Biochemist: The target is an IrrE N-terminal-like domain-containing protein from Bacillota: MQLCHYYTTALEDWVTNLYKRLGIFHPSHIDPSFIARKMNIFLREKPFPSAHQVVGRFRCIVVDSRLSKEEKREAFFHELCHILRHVGVQSMMPETFRELQEWDASHFTKYAAIPSHMLRFIDWNDMYIIEQMSNMFKVTPELCEERLTQVKNRILIKQSKFVSATIYL

The starting nanobody, numbered sequentially rather than by an antibody scheme, is: QVQLQESGGGLVQPGGSLRLSCAASGSIDRISHSGWYRQAPGKQRELVAAIYSRGLTKYADSVKGRFTISRDNAKNTVYLQMNSLKPEDTAVYYCTAFNRVGVQAYWGQGTQVTVSS

A model of the two together, with the target as the first chain:
């Protein structure tokens, strides 16, 4: 698989630029507690469904304490997306717009958990690549499979000139 | 929403076997993976086994080779076959289903497994 043919979307670039400003260049740097601290977001774990709260300047993420370590990481990024990207339009939103926000949060989570500027650390010839990715980025095999498929499809789409106008923002 | 109904817990002697079942109903088409967690008195809840949408499985080190997670998609049911049970396996076992959209976990009520001589 030739990673040099991979192209990024605006959302991927947004995440990469955020991570570079925070000094996050290696998979081991992806630390929810560090990210929350740098962004002045309180991070809590409680035994109820994950959520976020924004009241004035106060911002909080509560991650469901019952989840596995990998699931907690994914939940953190999902709620982080809502805090960072979904302010100001939610009060007037019909349900279809909330679904778009959840779609955006799903894509943000893939790119924040397995960032585009860190794809170079993956051994793409590994017969056990899903386990490698899961161990390296500390996320579920399910997320790893989604990200791997997305990377492969984007490379193939570029070569076929089968370019979608779909932009992940 | 998703409802999970657990069954199969009980009292068993060391070396015995139990099979836990978890039937899912409701809005189940968004579930990305399912699993079993357990919680012993005074301990944190821990993942025991997970099964992912493409069939990959993952186990806690303490149960590898003794427990098997499986899924019957026609019945929307996940199983945990527990063999060679030890007293340290005593816990409440919770079935989970994880919704990829919204990153939301659903939990069963829990079923008690007690391994004692």
């Amino acid at each position: 698989m030739q990673l040099c043919h991979y192209y990024t979307t605006a959302l991927e670039d947004w995440v990469t630029n955020l991570y570079k400003r925070l000094g996050i260049f290696h998979p081991s740097h992806i630390d929810p507690s560090f990210i929350a601290r740098k962004m002045n977001i309180f991070l809590r774990e409680k035994p109820f469904p994950s959520a976020h709260q924004v009241v004035g300047r106060f911002r909080c993420i509560v991650v469901d304490s019952r989840l596995s370590k990998e699931e907690k990481r994914e939940a953190f990024f999902h709620e982080l997306c809502h805090i960072l990207r979904h302010v100001g339009v939610q009060s007037m939103m019909p349900e279809t717009f909330r679904e778009l926000q959840e779609w955006d949060a799903s894509h943000f989570t893939k790119y924040a958990a397995i960032p585009s500027h860190m794809l170079r650390f993956i051994d793409w010839n590994d017969m056990y690549i899903i386990e490698q990715m899961s161990n390296m980025f500390k996320v579920t095999p399910e997320l790893c499979e989604e990200r791997l498929t997305q990377v492969k499809n984007r490379i193939l789409i570029k070569q076929s000139k089968f370019v979608s106008a779909t932009i992940y923002l | 929403q998703v409802q999970l109904q657990e069954s199969g817990g009980g009292l068993v002697q060391p070396g015995g076997s139990l099979r836990l079942s978890c039937a899912a109903s409701g809005s189940i088409d968004r579930i990305s993976h399912s699993g079993w967690y357990r919680q012993a008195p005074g301990k944190q809840r821990e993942l025991v086994a997970a099964i992912y949408s493409r069939g990959l499985t993952k186990y806690a080190d303490s149960v590898k080779g003794r427990f098997t997670i499986s899924r019957d998609n026609a019945k929307n049911t996940v199983y945990l076959q527990m063999n060679s049970l030890k007293p340290e396996d005593t816990a409440v076992y919770y079935c989970t289903a994880f919704n990829r959209v919204g990153v939301q976990a659903y939990w069963g009520q829990g079923t008690q497994v007690t391994v004692s001589s």

How does it sit?

Structural biologist: Against a mostly helical, glutamate-rich surface. The binder's H33, Y37 and F98 gather around target E71, while its K58, R54 and R100 form salt bridges with E70, E145 and E146. Its CDR2 covers target P141 and E142, and its CDR3 reaches A75 and H78. All structures and outcomes here come from computation, not from an assay.

Biochemist: How does V103→A change affinity?

Structural biologist: It probably raises it. This CDR3 residue rests against target A75 and H78 as either valine or alanine, but binder V101 gains a backbone hydrogen bond to H78. The smaller side chain may let the loop settle closer. This mutant becomes the template.

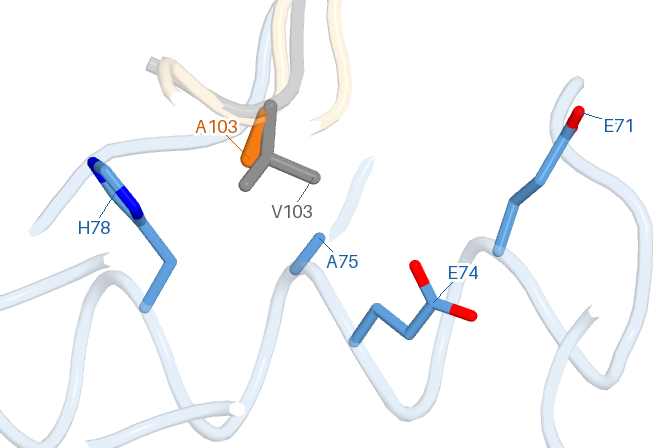
V103→A near target A75 and H78, with the old side chain gray, the new one orange and target residues blue. In every panel, a dashed line is a polar contact in that particular model; the text follows the consensus of the predictions, so the two can differ.

Biochemist: I only have budget for improvements. Does V101→F qualify?

Structural biologist: It doesn't; predicted binding goes down. The backbone bond from CDR3 to target H78 survives, and the ring adds contact with target S106. The contacts don't explain the loss, though a large ring may suit this polar spot poorly.

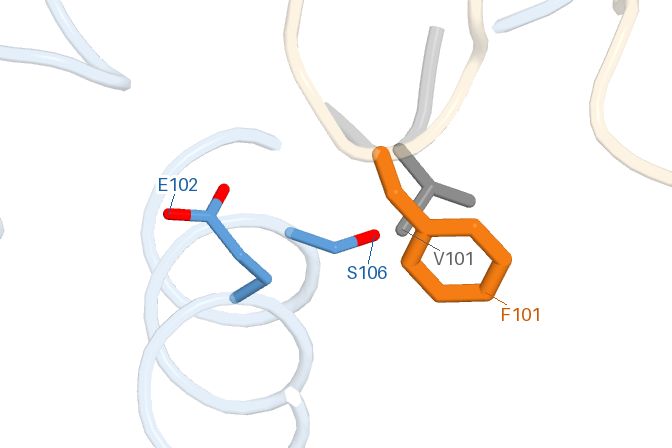
V101→F beside target E102 and S106.

Biochemist: Should A103→E go into affinity maturation?

Structural biologist: No; it seems to undermine predicted binding severely. Alanine nestles against target A75 and H78, whereas this mutant cannot be placed reliably. A longer, negative side chain is plausibly unwelcome on so acidic a surface.

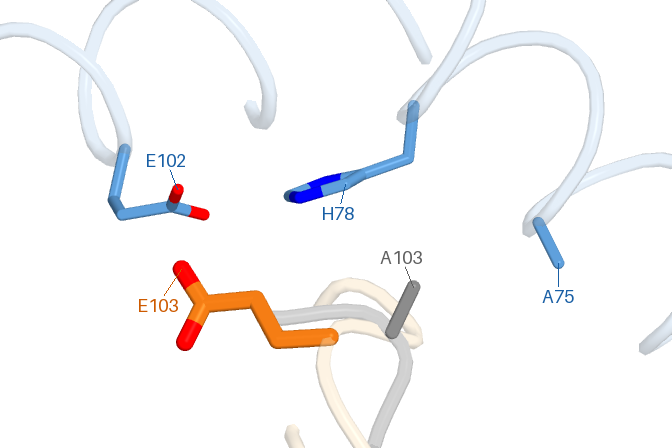
A103→E laid onto the template's pose, near target A75, H78 and E102.

Biochemist: Does R100→N give the target a stronger partner?

Structural biologist: No, a far weaker one in the prediction. In the template, this CDR3 arginine lies along target E74, L143 and E146, hydrogen-bonds to S106 and forms a salt bridge with E146. Asparagine has neither its reach nor its charge, which may be why no dependable binding mode emerges.

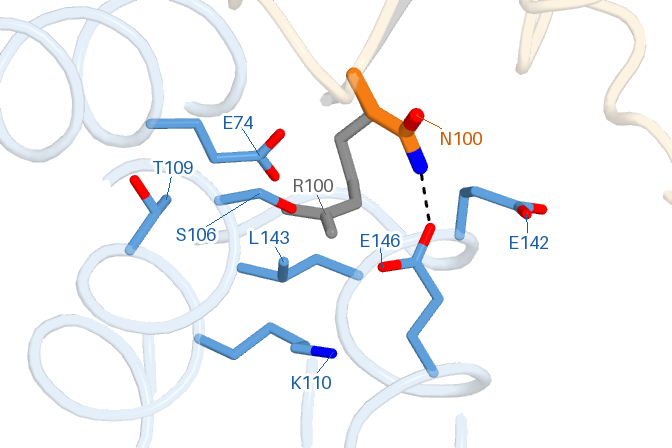
R100→N among target E74, S106, L143 and E146.

Biochemist: What does Y52→R do to affinity?

Structural biologist: It probably lowers it sharply. The CDR2 tyrosine lies against target P141, and aromatic rings make good partners for proline. With arginine the docking becomes uncertain, so positive charge apparently cannot substitute, even with target E142 nearby.

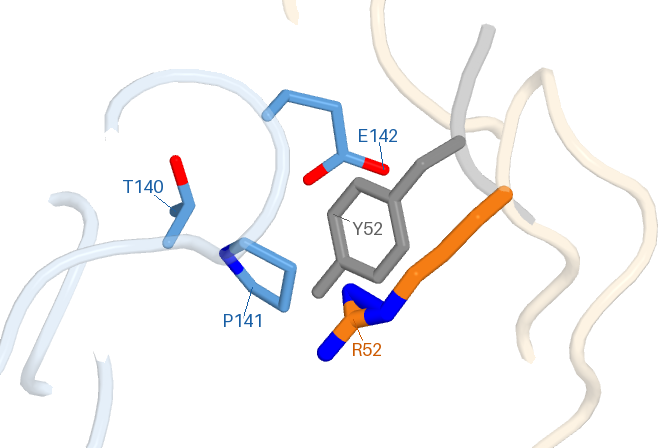
Y52→R near target T140, P141 and E142.

Biochemist: Does F98→L earn a place in my budget?

Structural biologist: It doesn't; computed binding falls a long way. The CDR3 phenylalanine covers target L67 and E71, and with leucine the complex has no trustworthy arrangement. Hydrophobicity alone seems insufficient; the broad, flat ring may matter.

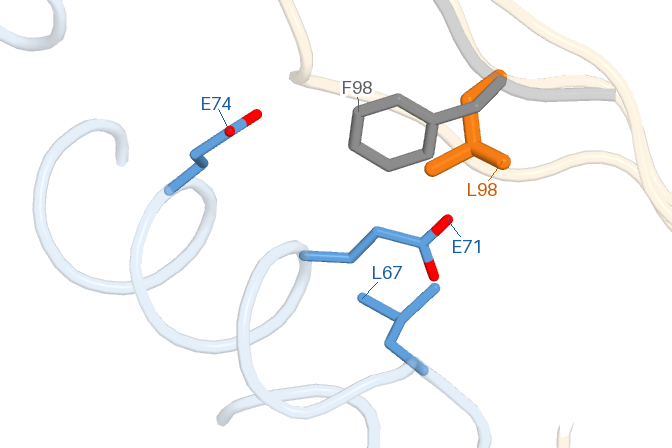
F98→L near target L67, E71 and E74.

Biochemist: Should G102→N go into the maturation round?

Structural biologist: It's optional; predicted binding seems unaffected. This CDR3 glycine only grazes target H78 and E102. Asparagine makes a backbone hydrogen bond to H78 and leans on E102. Binder V101 also reaches E102, and binder Q104 bonds to the backbone of target S50. Those additions bring no net gain, so the template keeps glycine.

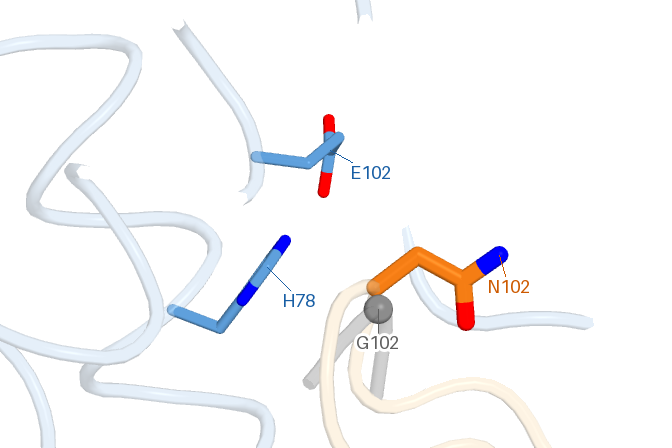
G102→N beside target H78 and E102.

Biochemist: Would S53→W make a stronger partner?

Structural biologist: No, it is modelled as much weaker. This CDR2 serine hydrogen-bonds to target E142 through both backbone and side chain. Tryptophan keeps only the backbone bond, and its bulk probably fits badly there.

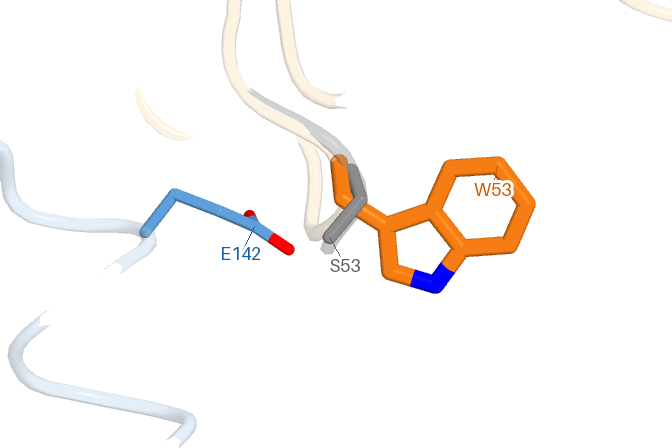
S53→W beside target E142.

Biochemist: How does R100→S affect affinity?

Structural biologist: It probably lowers it. Serine merely brushes target E74 and E146, giving up the salt bridge, the bond to S106 and the contact with L143. As with asparagine, a short neutral residue seems unable to span this site.

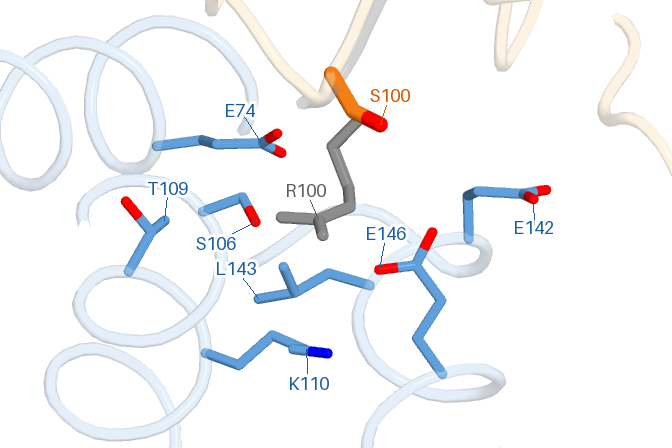
R100→S among target E74, S106, L143 and E146.

Biochemist: Is L56→M an improvement worth paying for?

Structural biologist: No; predicted binding is flat. The CDR2 leucine touches target P141, and methionine extends to I130 and E131 as well. Meanwhile binder A103 loses contact with target A75, so the changes may cancel. Leucine stays.

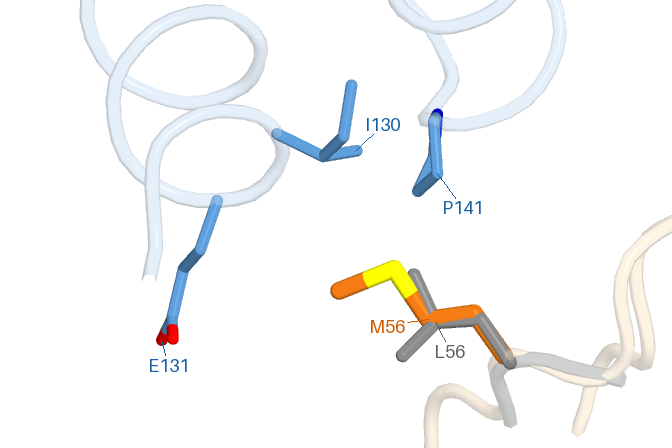
L56→M near target I130, E131 and P141.

Biochemist: Does Y52→F belong in the maturation round?

Structural biologist: No; it is expected to damage binding badly. Only the hydroxyl goes, yet the prediction no longer settles on a pose. Tyrosine's contact with target P141 doesn't explain that, but a ring alone is apparently not enough.

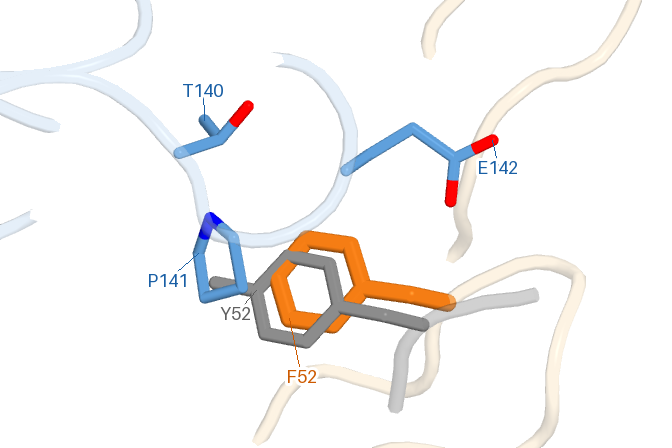
Y52→F near target T140, P141 and E142.

Biochemist: Does the target get a stronger partner with S53→N?

Structural biologist: No, a far weaker one, as computed. Asparagine keeps the backbone bond and presses against target E142, but loses serine's side-chain hydrogen bond. Even a modest polar replacement seems to have the wrong geometry.

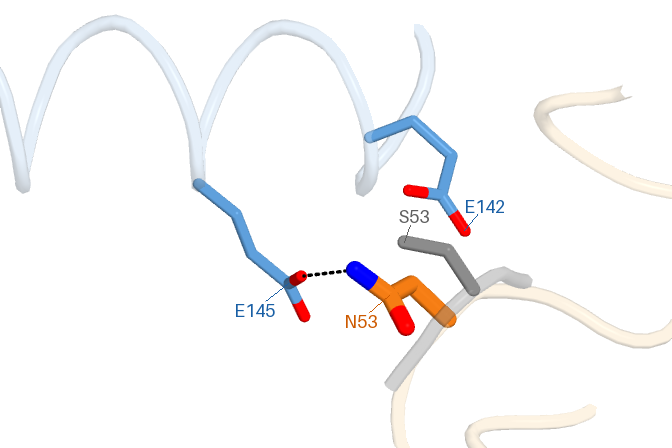
S53→N near target E142 and E145.

Biochemist: Which way does Y52→S move affinity?

Structural biologist: Probably far down. Serine offers a hydroxyl but no ring to lay against target P141, and the binder's placement is again unreliable. Taken with arginine and phenylalanine, this suggests the position needs the whole tyrosine.

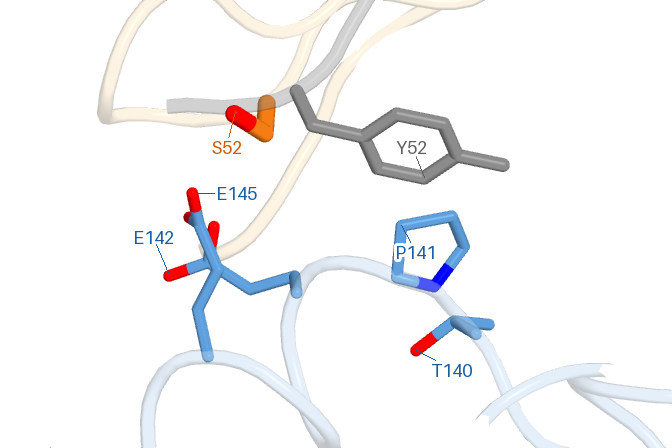
Y52→S near target T140, P141, E142 and E145.

Biochemist: Does S53→K qualify for the budget?

Structural biologist: It doesn't; predicted binding drops steeply. Lysine touches target E142 but forms no salt bridge, and both hydrogen bonds disappear. All three replacements are larger than serine, so fit may matter more than opposite charge.

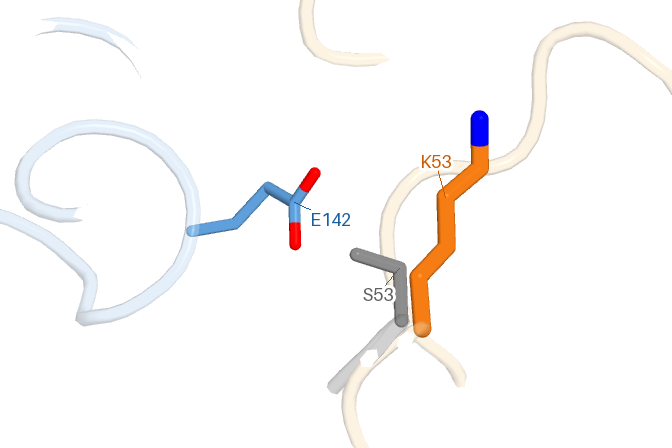
S53→K beside target E142.

Biochemist: Should V101→S go forward to maturation?

Structural biologist: No; it seems to weaken modelled binding greatly. The backbone bond to target H78 is lost, leaving only glancing contact with H78 and S106. Since phenylalanine also does worse, valine's compact, branched shape may be what positions the loop.

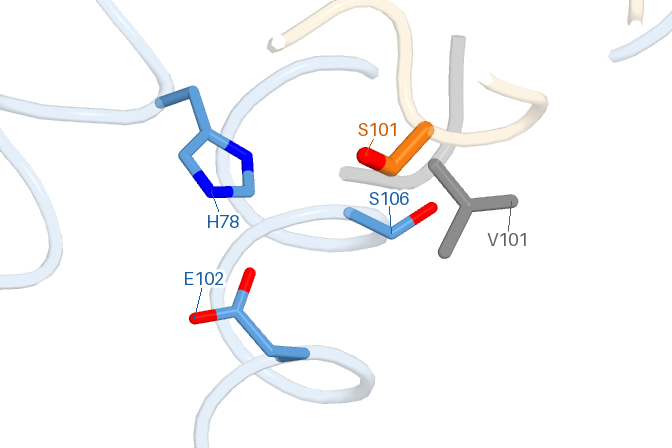
V101→S near target H78, E102 and S106.

Biochemist: Is A103→T a stronger partner than the template?

Structural biologist: No, it is predicted to be much weaker. Alanine's fit against target A75 and H78 gives way to an unresolved pose. Threonine is about the size of the original valine, which docks there, so polarity probably hurts as well as bulk.

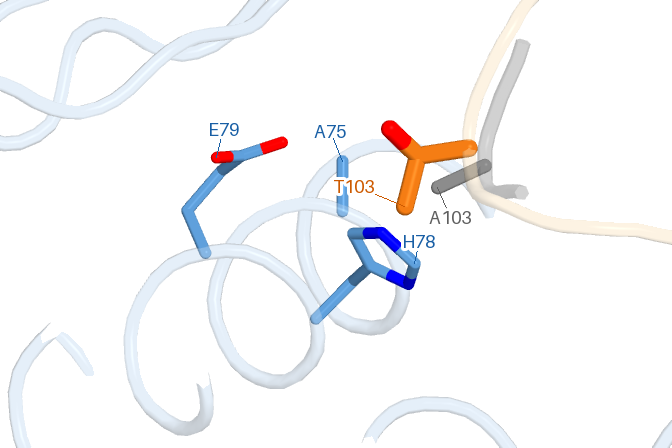
A103→T laid onto the template's pose, near target A75, H78 and E79.

Biochemist: How does F98→W change affinity?

Structural biologist: It probably raises it. Tryptophan keeps the contacts with target L67 and E71 and adds a hydrogen bond to E74, presumably through its indole NH. Binder H33 also gains contact with target T140, and binder Q104 bonds to the backbone of target S50. A broad ring bearing a donor seems to suit this partly greasy, partly acidic patch. The mutation joins the template.

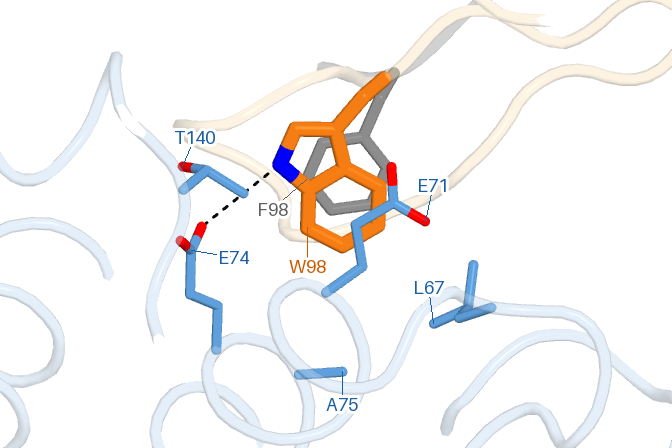
F98→W near target L67, E71 and E74.

Biochemist: Which design comes out best overall?

Structural biologist: V103→A + F98→W, which has a confidently modelled interface and is predicted to bind far better than the start. Its sequence is: QVQLQESGGGLVQPGGSLRLSCAASGSIDRISHSGWYRQAPGKQRELVAAIYSRGLTKYADSVKGRFTISRDNAKNTVYLQMNSLKPEDTAVYYCTAWNRVGAQAYWGQGTQVTVSS

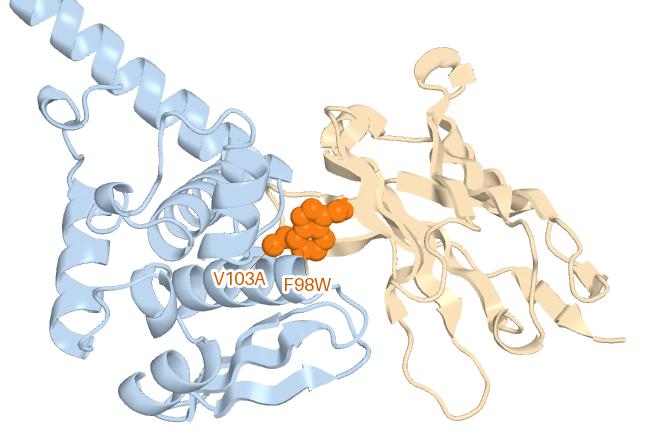
The final complex, with the target pale blue, the binder pale orange and the side chains changed from the start as orange spheres.

Biochemist: So what does this target want from a binder?

Structural biologist: The predictions favor closely fitted side chains that answer its glutamates. In CDR3, that means tryptophan at 98 for target L67, E71 and E74, and a long, positive arginine at 100 for E146. Valine at 101 and a small, nonpolar alanine at 103 suit the area around target H78.

In CDR2, they favor tyrosine at 52 against target P141 and serine at 53 beside E142. The final model shows only serine's backbone bond, so its smallness may count for more than its hydroxyl. Binder H33 and Y37 hydrogen-bond to target E71, and binder R54 and K58 supply salt bridges, though none of these four is tested by mutation. Binder positions 56 and 102 each tolerate a substitution without benefit.

The predictions argue against losing the ring at 98, shortening 100, enlarging 53, replacing Y52 or V101, and putting polar groups at 103. Extra contacts or positive charge alone do not secure better predicted binding, even on this acidic surface.